The starting design was a 67-residue minibinder with three helices, modelled against a tail assembly chaperone from Bacillales, or possibly one domain of it.

Target sequence: MAILNIKDTEHKAKCAFKFDKWADEKYNDEDKKGNKAGGFMNIYNNLLEFETKYLVAFWDCALAYLGKGKPSLSEIEDAIEERIEEDGDTEKLIKEAFNELTDSGFFKMKAKKYWKNLEILKDTGKDDEEKAENLKMYNMIQESRNAMKE

Starting design: DFSLRDLRDFLDELDDDDDEDIDIDDLFALYLIFRLFYTLHSGGKTSPRSTAKRIVRIYRALRRRRR

Folding the sequences together gives this model.
């Protein structure tokens, strides 16, 4: 369970409908027709790559369920900054956020689909050299995934 | 730099199959693969365009698997 203290109050992350909606509105990939989608995947991918900006995005979305009681973006940023100073780096916070999404009942199947799609790397390529490179890439991606559990 | 939007535009330009809408989950998976290829092979003088061509083959394989 991911928890962030903001102004001396514990706030629990909730990764469900409000997260999904807020992510698609603020952290989306807008298509040619103006459809706003991909917010979850955008945050998920960037957490895997340790992008600190998307740690802020995670908590912005994860606290959307609070409605009027939701801390401001500035308050969230300050709290994250304070935790980073206490922890010494971003590693713990990033792993907590990533695992909260991966293990969320709401997002678990979408995360599983994402990892299943990446399996295409194991047997795609125009020749043996490209196939071997794709397989190495797949193994590196899986190592990054597994490292998030440590 | 080559962004997620650049990748979407590239794939849209390249292919006009029956299903013109790219699945957003596929797009993000392809973007991760693209970034890792580009990062890992940048010392080997791999261009974003050359990396994108590899991504096209993977994209088509994903589409065939989904039907």
């Amino acid at each position: 369970m991911a928890i962030l203290n903001i102004k001396d109050t514990e706030h629990k992350a909730k990764c469900a409908f409000k997260f999904d909606k807020w992510a698609d509105e603020k952290y989306n990939d807008e298509d040619k027709k103006g459809n706003k989608a991909g917010g979850f995947m955008n945050i998920y991918n960037n957490l895997l790559e340790f992008e600190t900006k998307y740690l802020v995005a995670f908590w912005d979305c994860a606290l959307a369920y609070l409605g009027k009681g939701k801390p401001s973006l500035s308050e969230i940023e300050d709290a994250i900054e304070e935790r980073i100073e206490e922890d010494g780096d971003t590693e713990k916070l990033i792993k907590e956020a990533f695992n909260e999404l991966t293990d969320s009942g709401f997002f678990k199947m979408k995360a599983k689909k994402y990892w299943k799609n990446l399996e295409i790397l194991k047997d795609t390529g125009k020749d043996d050299e490209e196939k071997a490179e794709n397989l190495k890439m797949y193994n590196m991606i899986q190592e990054s995934r597994n490292a998030m559990k440590e | 730099d080559f962004s997620l939007r650049d990748l979407r535009d590239f794939l849209d330009e390249l292919d006009d199959d029956d299903d013109e809408d790219i699945d957003i989950d596929d797009l993000f998976a392809l973007y991760l693969i693209f970034r890792l290829f580009y990062t890992l092979h940048s010392g080997g003088k791999t261009s974003p365009r050359s990396t994108a061509k590899r991504i096209v083959r993977i994209y088509r394989a994903l589409r065939r698997r989904r039907r």

The binder's second helix laid F28, A29, I33, L36, F37 and L40 across a largely hydrophobic target surface that included M41, Y114, L118, M137 and I141. Its first helix met the target loop around D29, and its third ran past target I120 toward the acidic E130 and E133. All structures and outcomes described here were computed, and none was measured.

The first mutant, L4P, replaced a leucine that rested on target D29. It was computed to be neutral, and the starting design remained the baseline. The mutant could not be placed with confidence, so the proline's contacts were unknown.

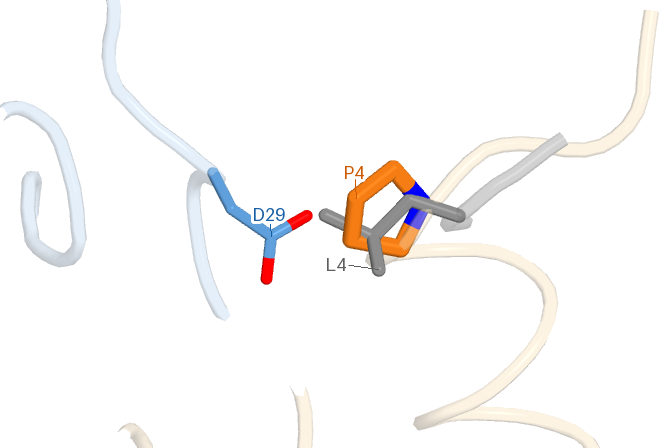
L4P beside target D29, with the old side chain in gray, the new one in orange and target residues in blue. The close-ups each come from a single predicted structure, whose polar contacts are dashed; the text counts only contacts that most of the models share.

In R8L/D23P, the arginine had formed a salt bridge with target D29 and touched D31, while the aspartate had paired with target K113. The combination was computed to be unfavorable and gave no reliable pose. Losing the charge pairs may have mattered, but neither replacement could be blamed individually.

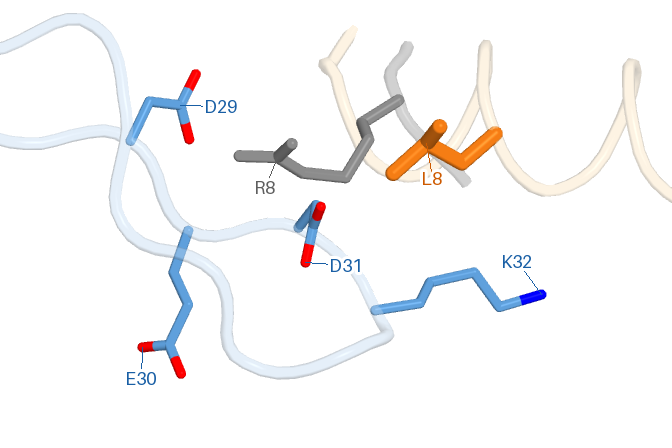
R8L with target D29, E30, D31 and K32.

R54E changed an arginine that lay against target E130 and formed a salt bridge with E133. This was computed to be unfavorable. The binding position was uncertain, but a carboxylate facing these glutamates would plausibly turn attraction into repulsion.

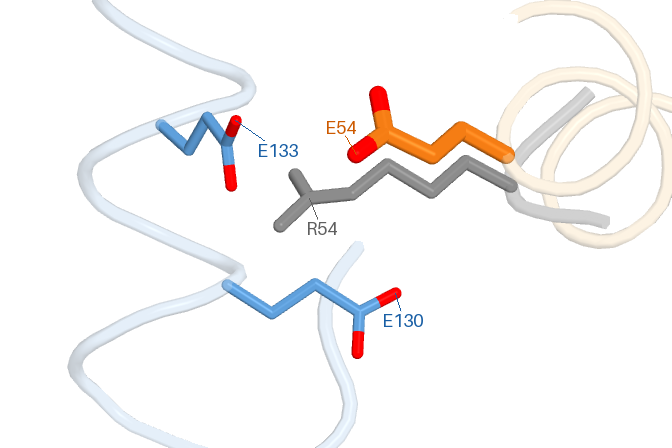
R54E with target E130 and E133.

L27E/R65K altered a leucine that grazed target D29 and an arginine hydrogen-bonded to the backbone of target K116. The pair was computed to be unfavorable, leaving the baseline unchanged. Without a dependable model of the complex, the effect of an acid near D29 could not be separated from that of the lysine.

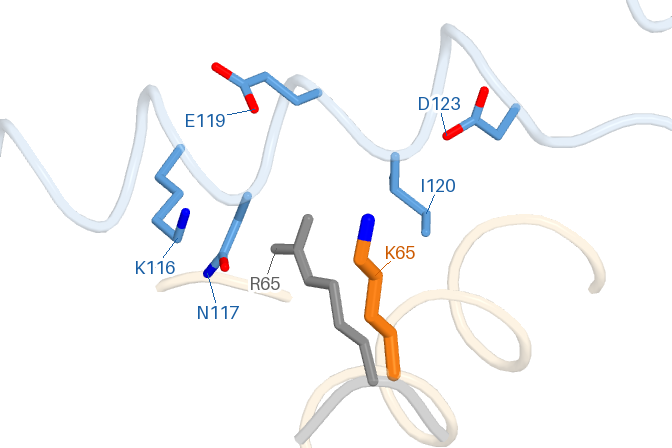
R65K with target K116, N117, E119, I120 and D123.

D26E lengthened an aspartate that had hydrogen-bonded to target N117. Computed to be favorable, it became the baseline. The glutamate only brushed N117, and binder F28 lost its backbone hydrogen bond to target N45. However, binder D25 now packed on target K113, and binder A29 and L32 on target L118. Glutamate suits a helix better than aspartate, so the benefit may have come from how the second helix settled.

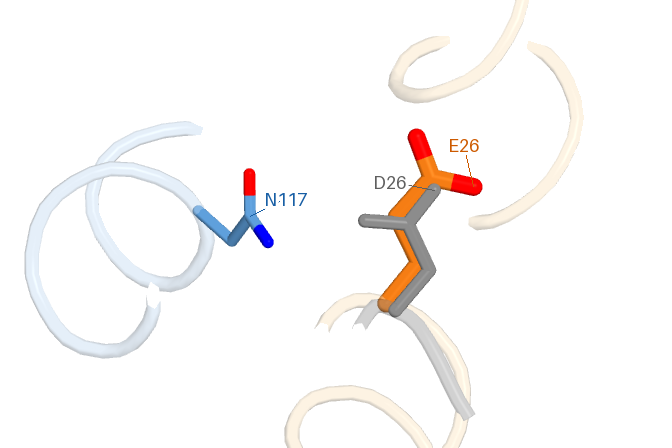
D26E with target N117.

L32Y replaced a leucine nestled against target L118 and I141. The mutant was computed to be unfavorable and had no trustworthy pose. A larger, rigid ring with a polar hydroxyl probably fitted this greasy spot poorly.

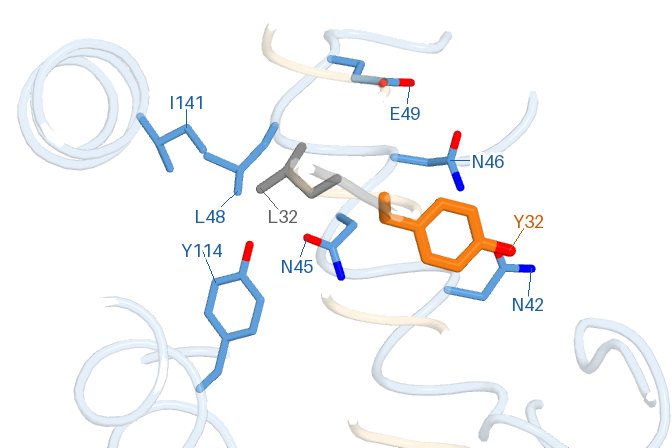
L32Y with target N42, N45, N46, L48, E49, Y114 and I141.

I24D/G44K changed an isoleucine in light contact with target G38 and a loop glycine with no stable target contact. Together they were computed to be favorable, and both were carried forward. D24 packed on target M41, while K44 still had no steady partner. Binder F28 traded target G38 for N45, and binder R35 packed on target E49. Aspartate often stabilizes the start of a helix, which could explain the gain, though the lysine may also have contributed.

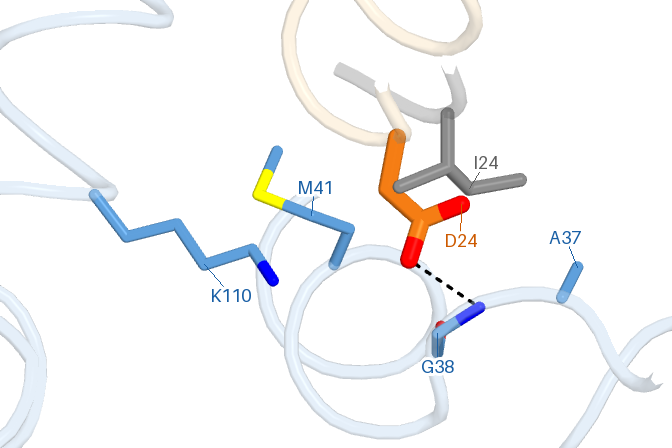
I24D with target A37, G38, M41 and K110.

R5F replaced an arginine that only skimmed target D29, E30 and D31. The change was computed to be favorable and joined the baseline. The phenylalanine packed on those residues and on target K36 and A37. Binder R8 gained a hydrogen bond to the backbone of target K36, while binder L4 left target D29. Despite the loop's acidity, a broad ring apparently served better here than a loosely held positive charge.

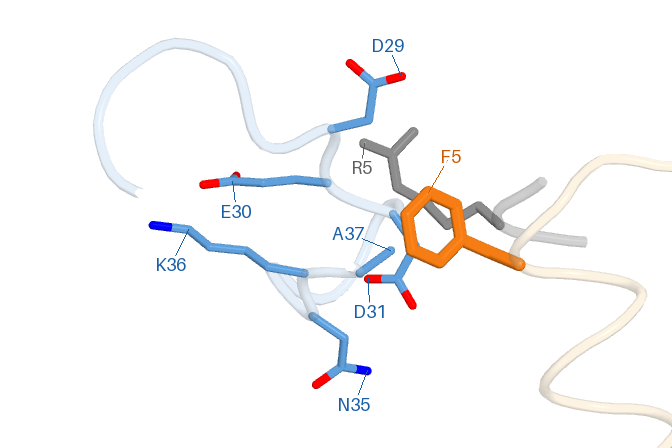
R5F with target D29, E30, D31, N35, K36 and A37.

In L4P/D25T, the leucine by now scarcely reached target A37, and the aspartate lay against target K113 in a salt bridge. This mutant was computed to be favorable and took over as the baseline. P4 made no lasting contact. T25 packed on target K110, K113 and Y114 and hydrogen-bonded to target N117 through both backbone and side chain. Binder F5 shifted toward target N28, away from E30, K36 and A37. Threonine, offering both a methyl and a hydroxyl, was the likelier contributor, since L4P alone had been neutral, albeit on an earlier baseline.

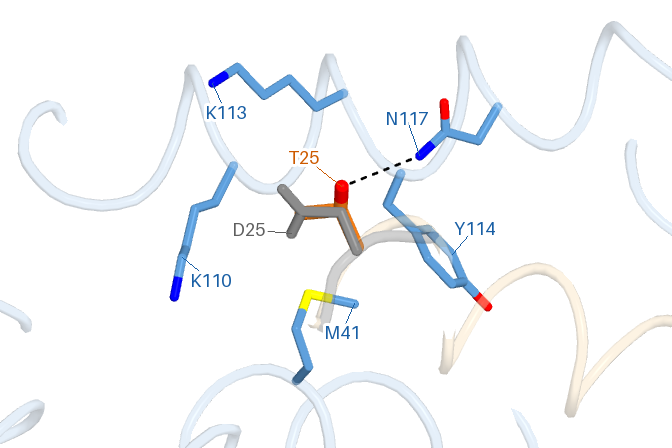
D25T with target M41, K110, K113, Y114 and N117.

F28L/A29G trimmed a phenylalanine that spanned target M41, N42, N45 and Y114 and an alanine seated on target Y114 and L118. The result was computed to be strongly unfavorable. L28 kept only M41, G29 hardly reached the alanine's partners, and binder T25 lost its hydrogen bonds to target N117. Reduced packing and a helix loosened by glycine were both plausible causes.

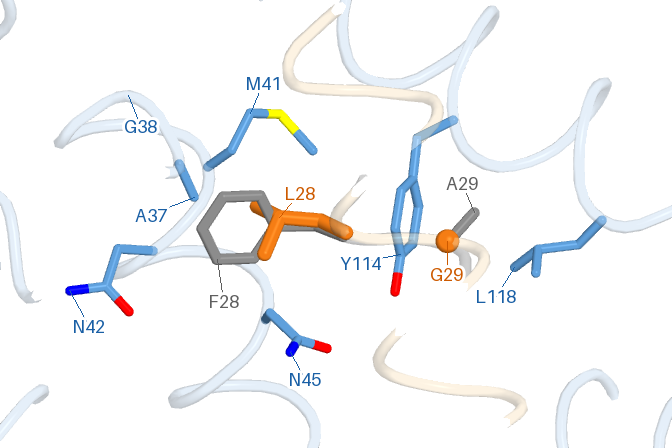
F28L/A29G with target A37, G38, M41, N42, N45, Y114 and L118.

L62N put a polar amide in place of a leucine packed on target N117 and I120. This replacement was computed to be highly unfavorable. The asparagine retained only I120. Binder R65 came away from that same isoleucine, and binder R54 lost a salt bridge with target E130. The third helix probably needed a hydrophobic side chain here to stay seated.

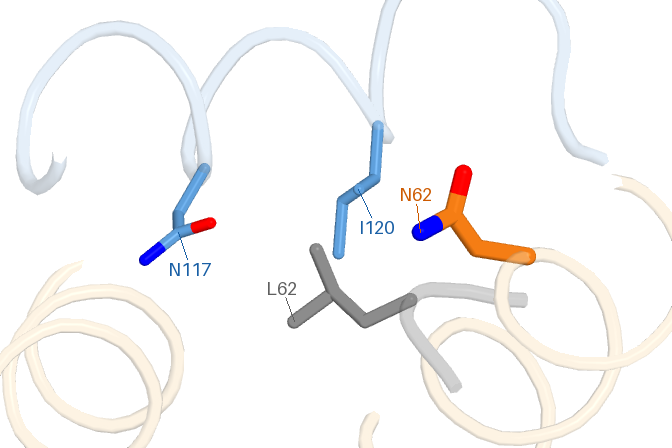
L62N with target N117 and I120.

L14E changed a loop leucine that had no consistent contact with the target. It was computed to make little difference and was not kept. The glutamate likewise found no partner, as suited a position outside the interface, although binder F28 lost its contact with target Y114.

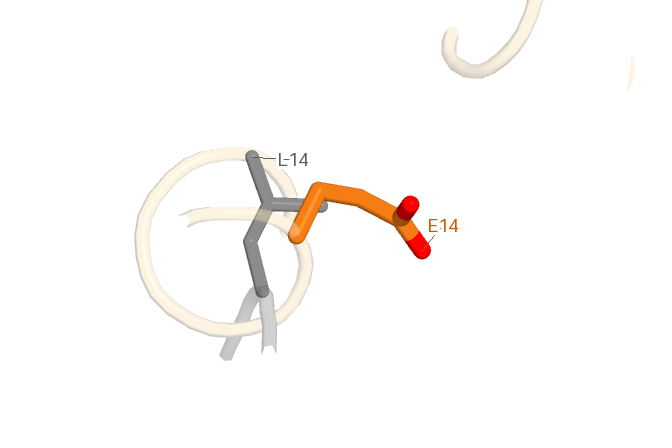
L14E, with no target residue close enough to be drawn.

E26P replaced the glutamate that brushed target N117. The mutant was computed to be markedly unfavorable. Proline touched N117 just as lightly, but neighboring T25 lost its hydrogen bonds to that residue, and binder F5 left target N28. Proline's constrained backbone may have distorted the first turn of the helix. As with D26E, this position seemed to act through the placement of its neighbors.

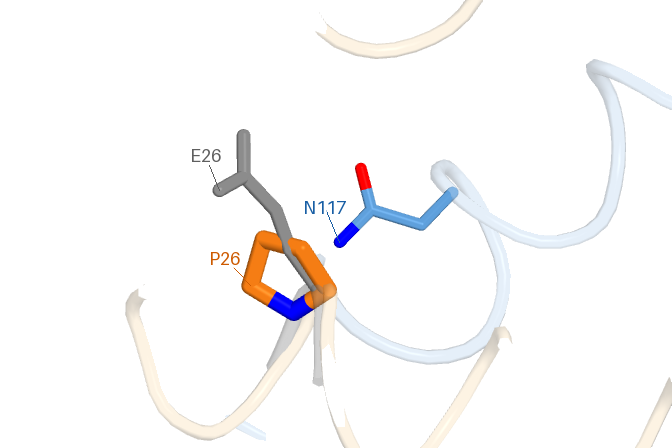
E26P with target N117.

F37M exchanged a phenylalanine resting on target M137 for a flexible hydrophobic chain. The outcome was computed to be about even, so the baseline stood. The methionine still packed on target M137, suggesting that aromaticity was dispensable here. Binder F28 lost target Y114 and binder R54 its salt bridge with target E130, at no evident cost.

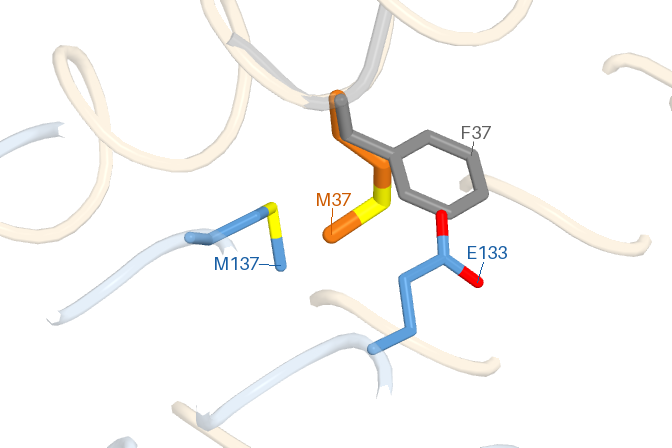
F37M with target E133 and M137.

R65Y replaced an arginine that now packed on target I120 and paired with target D123. It was computed to be essentially neutral and was not adopted. Tyrosine kept the I120 contact without the salt bridge, which suggested that covering the isoleucine mattered more than the charge.

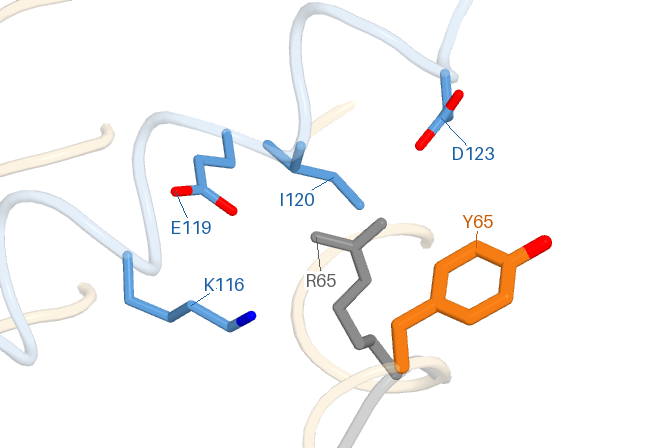
R65Y with target K116, E119, I120 and D123.

In D24E/F28L, the aspartate had touched target G38 and M41 and formed a salt bridge with K110, while the phenylalanine had covered target M41, N42, N45 and Y114. The pair was computed to be unfavorable by a wide margin. E24 kept M41 and K110 but lost G38, and L28 reached only M41 and N45. Both mutants containing F28L fared far worse, pointing to a need for the ring, although that replacement was never tested alone.

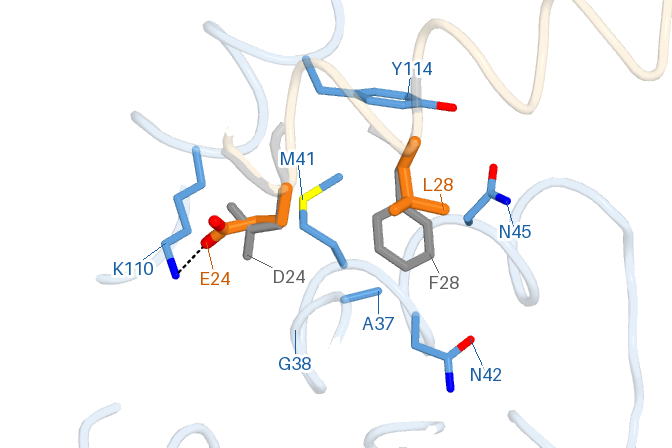
D24E/F28L with target A37, G38, M41, N42, N45, K110 and Y114.

The best design overall was therefore the baseline reached with L4P/D25T, carrying L4P/R5F/I24D/D25T/D26E/G44K relative to the start. It was computed to be far more favorable than the starting design, and its interface was predicted with confidence.

Final design: DFSPFDLRDFLDELDDDDDEDIDDTELFALYLIFRLFYTLHSGKKTSPRSTAKRIVRIYRALRRRRR

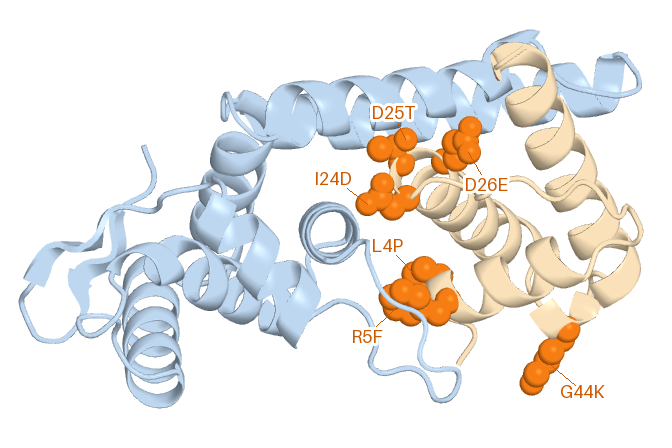
The whole final complex, with the target in pale blue, the binder in pale orange and side chains that differ from the start as orange spheres.

The predictions favored a hydrophobic second helix with polar anchors at its start. Binder D24 paired with target K110, T25 hydrogen-bonded to target N117, and glutamate did best of the residues tried at 26. The core appeared to want an aromatic at 28 over target M41 and Y114, alanine at 29, and leucine at 32 against target L118 and I141. Binder I33, L36 and L40 extended that surface but were never varied, while position 37 accepted phenylalanine or methionine against target M137.

On the flanks, the predictions favored phenylalanine at binder position 5 against the target loop around D31, leucine at 62 on target I120, and arginine at 54 facing target E130 and E133. Position 65 tolerated arginine or tyrosine. They argued against proline at 26, tyrosine at 32, an acid at 54 and a small polar residue at 62, and, less directly, against shrinking the side chains at 28 and 29.